# Designing a nanobody against Cmr5

The target is the bacterial CRISPR type III-B/RAMP module-associated protein Cmr5.

Target sequence: MQTKSQKYAALIYRQVVGDQVARMNEKSRVKYGSWALRLPYLVRRAGLQQALAYVHARSTKERSEGEEAGLILLDHLAHVLGFSNREALLQQVRTADLRTYMRLTREALAALEWYRRFAQSVLKVDHTVAMDAGSDIR

Starting nanobody, numbered sequentially along the chain: QVQLQESGGGLVQAGGSLRLSCAASGNDFSNLILGWYRQAPGKEREFVAGIVAIYPTYADSVKGRFTISRDNAKNTVYLQMNSLKPEDTAVYYCAAYDTSDDKYYWGQGTQVTVSS

All structures and binding effects here are computed predictions, not experimental measurements.

## 1. Y97F+T99M

Is predicted binding diminished in the Y97F+T99M variant? Yes, diminished. In the parent, the best design so far, CDR3 residue Tyr97 rests against target Phe118 and Ser121, and Thr99 against target Trp114. With one hydroxyl removed and the other residue lengthened, the model cannot place the nanobody reliably. Neither replacement can be blamed individually, and both are dropped.

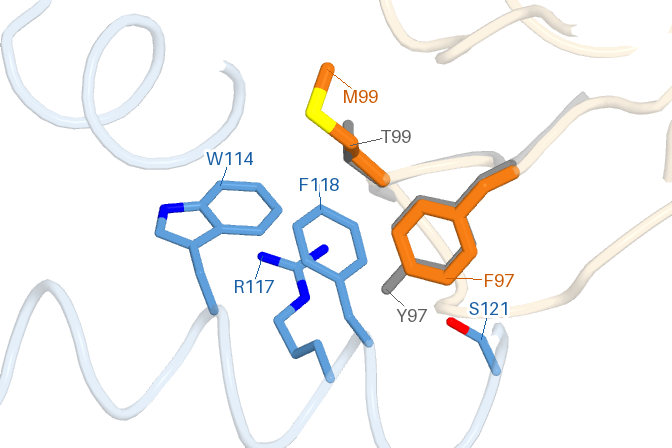
Y97F+T99M near target Trp114, Arg117, Phe118 and Ser121, with old side chains gray, new ones orange and target residues blue. Here and below, any dashes link polar atoms that lie close in one sampled model; the text goes by what most predictions agree on, which may be fewer bonds.

## 2. A53Y+Y55W

What does A53Y+Y55W do to the predicted strength of the complex? It strengthens it. In CDR2, Ala53 only grazes target Gln2, whereas Tyr53 lies against target Gln6. Trp55 keeps the old tyrosine's contacts with target Gln2 and Ala10 and adds Gln6 and Lys7. Hydrogen bonds also appear from binder Thr57 to target Arg14, and from binder Tyr97 and the Thr99 backbone to target Arg117.

The larger rings probably cover more of the target's first helix, though the credit belongs to the pair. This variant becomes the parent.

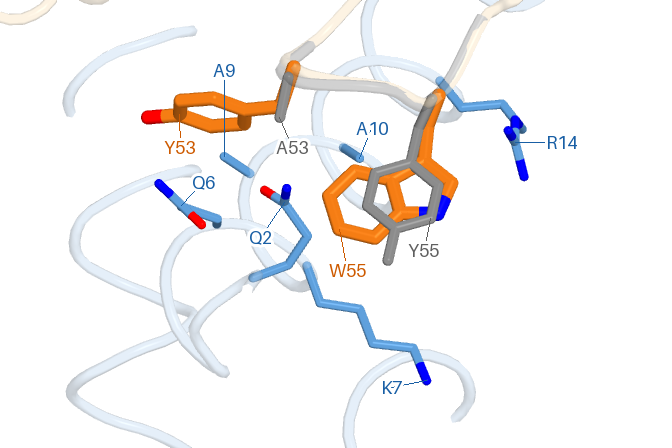
A53Y+Y55W beside target Gln2, Gln6, Lys7 and Ala10.

## 3. Y53L

Is Y53L predicted to be a stronger binder, a weaker one or unchanged? Much weaker. The parent's Tyr53 sits against target Gln6, but with leucine no dependable binding arrangement emerges. A branched aliphatic group may be a poor substitute for a flat ring against glutamine. Tyr53 stays.

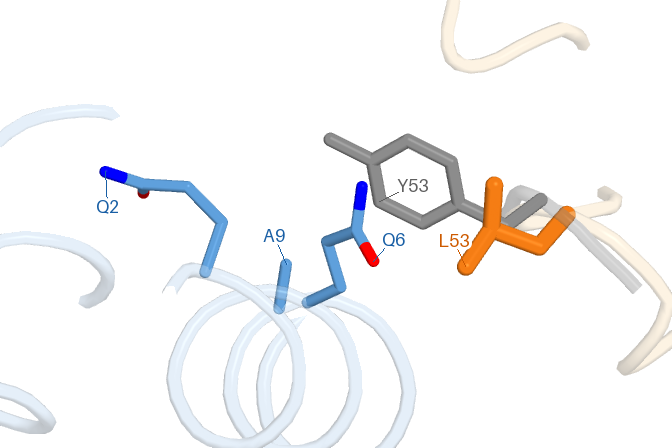
Y53L near target Gln2, Gln6 and Ala9.

## 4. T57V

Does T57V diminish modelled binding? No, it enhances it. Thr57 in CDR2 both touches and hydrogen-bonds to target Arg14. Valine, similar in shape but with a methyl for the hydroxyl, gives up the bond, keeps the contact and also reaches target Tyr13. Nonpolar contact with the ring and the arginine's carbon chain seems to be worth more than the hydrogen bond. Val57 is carried forward.

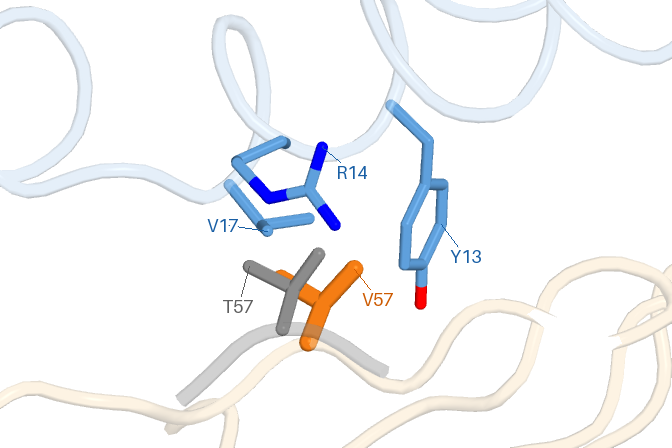
T57V beside target Tyr13, Arg14 and Val17.

## 5. Y53L

With Val57 in place, what does Y53L do to the computed strength of the complex? It weakens it greatly. The ring that met target Gln6 is gone, and again the model finds no convincing fit. The improvement at binder position 57 apparently cannot compensate, so the parent stands.

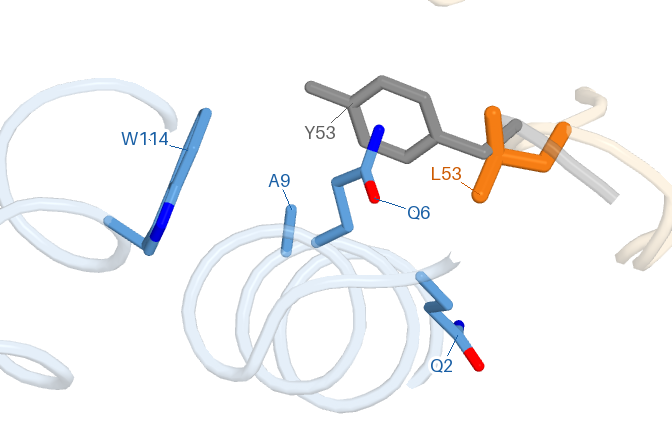
Y53L near target Gln2, Gln6, Ala9 and Trp114.

## 6. P56W+D102Y

Where does P56W+D102Y belong: stronger, weaker or unchanged predicted binding? Far weaker. In the parent, the backbone of CDR2 residue Pro56 hydrogen-bonds to target Arg14, and CDR3 residue Asp102 forms a salt bridge with target Arg117. The variant's placement is too uncertain to read contacts from. Losing proline's rigidity or aspartate's charge could each be responsible, and neither replacement is kept.

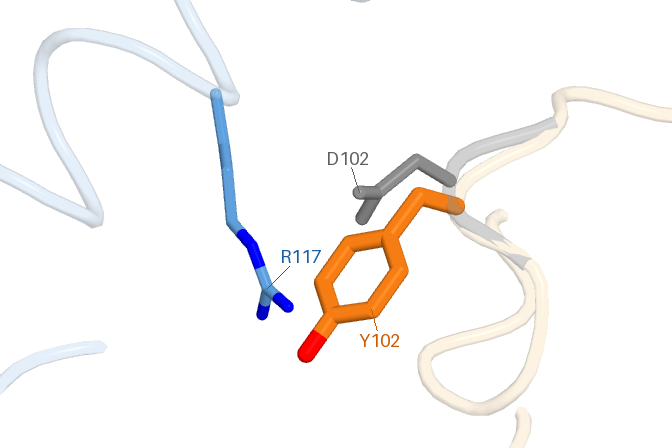
D102Y near target Arg117, with the variant overlaid on the parent's pose.

## 7. Y53L+W55K

Is expected binding diminished by Y53L+W55K? Yes, severely. The CDR2 rings that covered target Gln2, Gln6, Lys7 and Ala10 are both removed, and no reliable complex is modelled. Lysine might be repelled by target Lys7, but Y53L alone is already very damaging, so we learn little about position 55. The parent is retained.

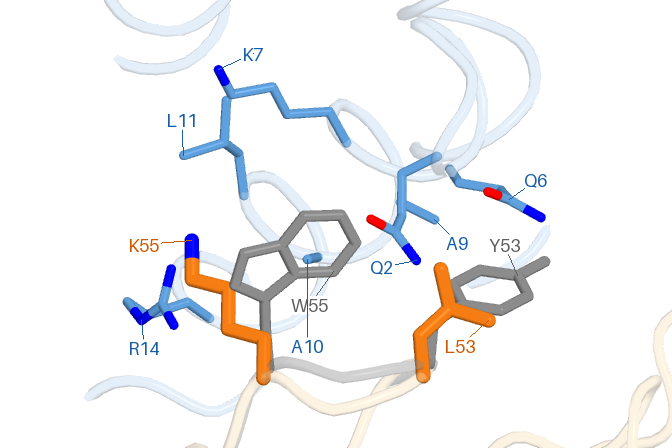
Y53L+W55K overlaid on the parent's pose, near target Gln2, Gln6, Lys7 and Ala10.

## 8. Y104L

How does Y104L affect the predicted strength of the complex? It strengthens it. Tyr104 in CDR3 leans on target Ser121, which the smaller leucine hardly reaches, and binder Val57 also loses its contact with target Tyr13. These contacts do not explain the gain, though they suggest that neither the ring nor the Val57 contact with Tyr13 is essential. Leu104 joins the parent.

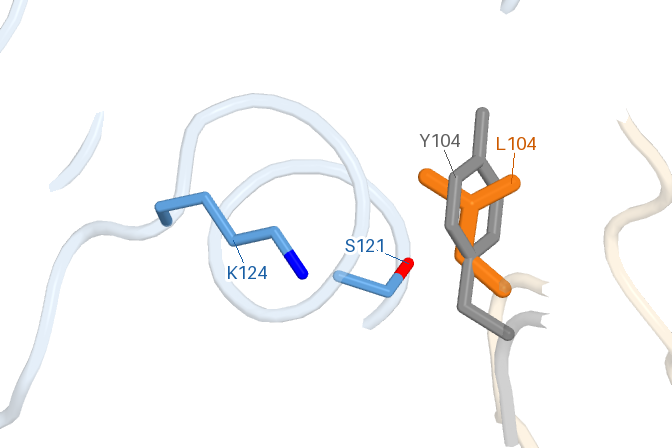
Y104L near target Ser121 and Lys124.

## 9. Y53Q

Should Y53Q be classed as stronger, weaker or unchanged in modelled binding? Much weaker. Glutamine still lies against target Gln6, as tyrosine does, but its CDR2 neighbors suffer: Ile54 loses target Gln2, and Trp55 loses target Gln6 and Lys7. The ring may therefore help seat the whole loop. Tyr53 remains.

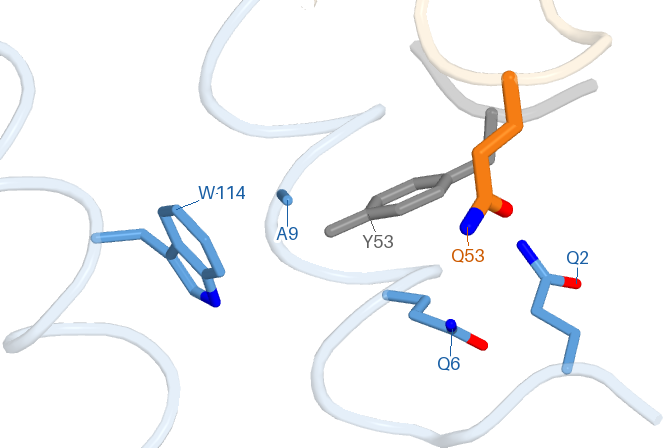
Y53Q beside target Gln2, Gln6 and Ala9.

## 10. Y53R

Is computed binding diminished in the Y53R variant? Yes, sharply. Where tyrosine rests on target Gln6, arginine only brushes Gln2 and Gln6. Binder Val52, Ile54 and Trp55 lose contact with target Ala9, Gln2 and Gln6, respectively. A long, flexible, charged chain seems unable to support the loop as a ring does, and the variant is set aside.

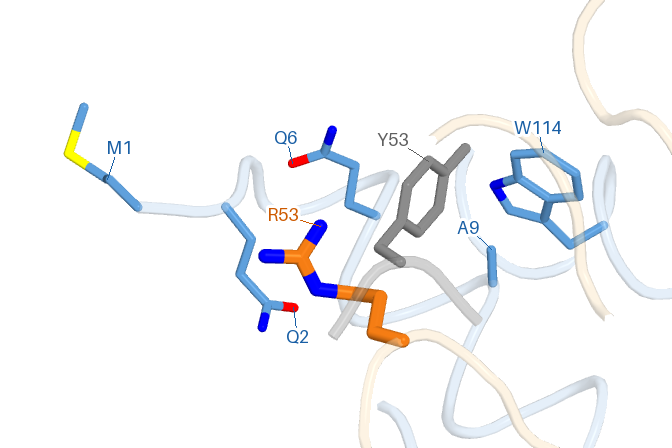
Y53R near target Met1, Gln2, Gln6 and Ala9.

## 11. Y53W

What does Y53W do to the expected strength of the complex? Nothing notable. Tryptophan preserves tyrosine's contact with target Gln6 and extends to Ala9. Taken with leucine, glutamine and arginine, this suggests that an aromatic face is what matters here, with little reward for enlarging it. The parent keeps Tyr53.

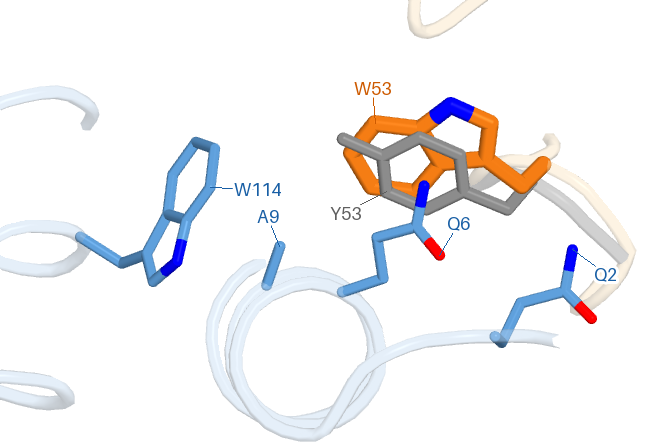
Y53W beside target Gln6, Ala9 and Trp114.

## 12. Y97R+D102I

Which describes predicted binding for Y97R+D102I: stronger, weaker or unchanged? Far weaker. Binder Tyr97 hydrogen-bonds to target Arg117 and lies against Phe118 and Ser121, while binder Asp102 touches Arg117 and pairs with its charge. The variant cannot be positioned with confidence. Removing a negative charge and adding a positive one near Arg117 is plausibly unfavorable, although the effects are not separated. Both replacements are discarded.

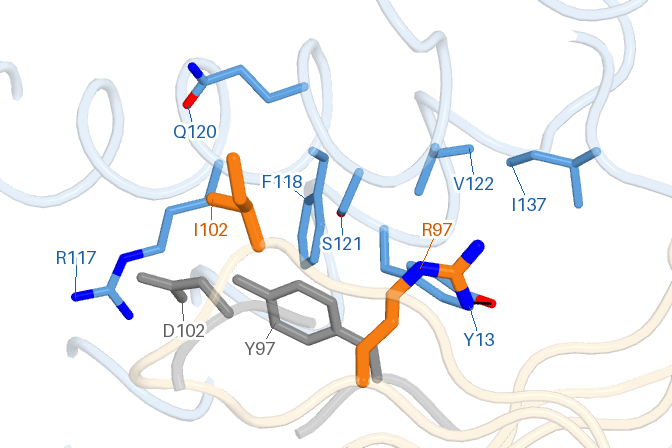
Y97R+D102I near target Arg117, Phe118 and Ser121.

## 13. I33Y+Y97W

Does I33Y+Y97W diminish predicted binding? Yes, greatly. Ile33 in CDR1 nestles against target Tyr13 and Phe118, and binder Tyr97 meets the same Phe118 while bonding to Arg117. Enlarging both leaves no trustworthy model of the complex, perhaps through crowding or the loss of Tyr97's hydroxyl. The parent is unchanged.

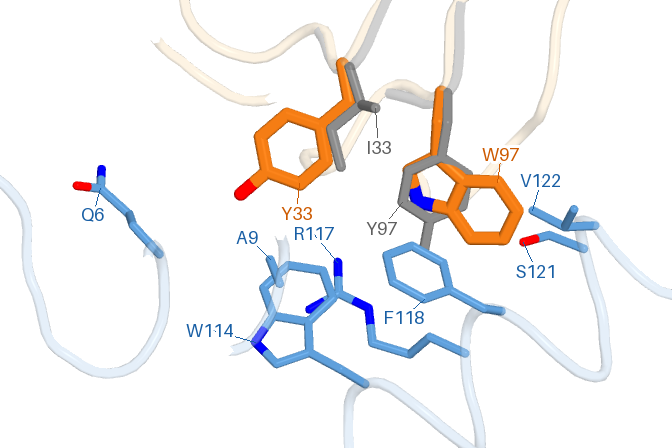
I33Y+Y97W overlaid on the parent's pose, near target Trp114, Arg117, Phe118 and Ser121.

## 14. V52L+W55M

What happens to the modelled strength of the complex with V52L+W55M? It falls steeply. In CDR2, Val52 fits against target Ala9, Ala10 and Tyr13, and Trp55 spans target Gln2, Gln6, Lys7 and Ala10. The variant settles into no credible arrangement. Leucine may be too long, or methionine too narrow to replace the ring. Neither is adopted.

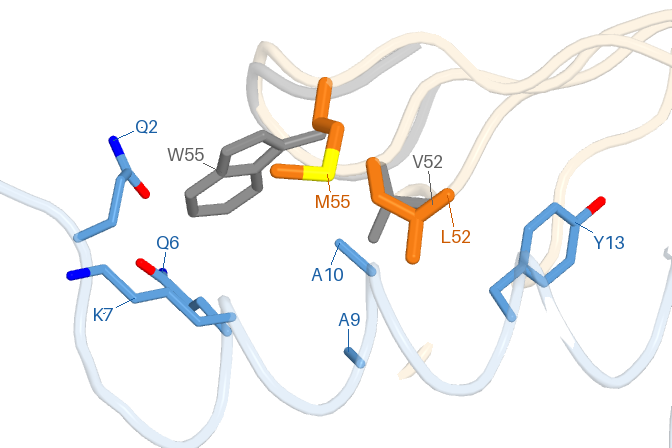
V52L+W55M overlaid on the parent's pose, near target Gln6, Lys7, Ala9, Ala10 and Tyr13.

## 15. T99Y

Is T99Y expected to bind more strongly, more weakly or about the same? Much more weakly. Tyrosine keeps threonine's contact with target Trp114, but the backbone hydrogen bond to target Arg117 disappears. A bulky side chain may displace this part of CDR3, which would also fit the earlier variant containing T99M. Thr99 stays.

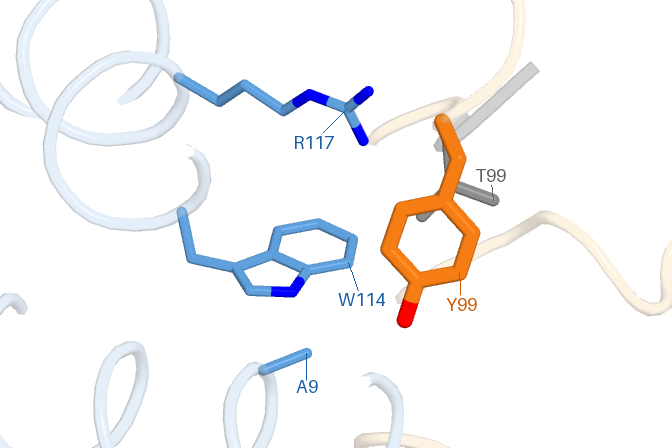
T99Y beside target Ala9, Trp114 and Arg117.

## What does Cmr5 want from a binder?

The best design carries A53Y+Y55W+T57V+Y104L. It is predicted to bind far better than the starting nanobody, with a confidently modelled interface.

Final sequence: QVQLQESGGGLVQAGGSLRLSCAASGNDFSNLILGWYRQAPGKEREFVAGIVYIWPVYADSVKGRFTISRDNAKNTVYLQMNSLKPEDTAVYYCAAYDTSDDKLYWGQGTQVTVSS

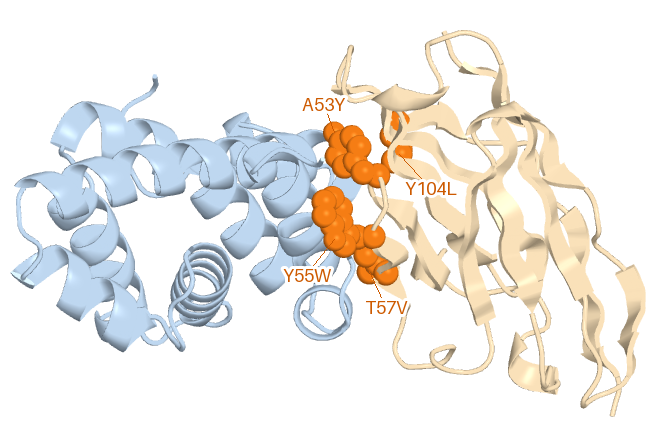
The final complex, with the target pale blue, the binder pale orange and side chains that differ from the start as orange spheres.

Along the target's first helix, the predictions favor an aromatic residue at binder position 53 against Gln6, together with Trp55 across Gln2, Gln6, Lys7 and Ala10. They prefer valine to threonine at binder position 57, beside target Arg14. Binder Ile33, Phe47 and Val52 supply nonpolar contact around target Tyr13, though none is varied alone.

On the helix running from target Trp114 to Ser121, the favored design surrounds Arg117 with the binder's Tyr97 hydrogen bond, the backbone of a small Thr99 and the negative charge of Asp102. Leucine is preferred to tyrosine at binder position 104, for unclear reasons. Framework Asp60 remains close to the like-charged target Asp19, and relieving that is untested.

The predictions argue against leucine, glutamine or arginine at binder position 53 and tyrosine at 99. Paired replacements that remove Trp55, Tyr97 or Asp102 also fare poorly, although each residue's individual share is unresolved.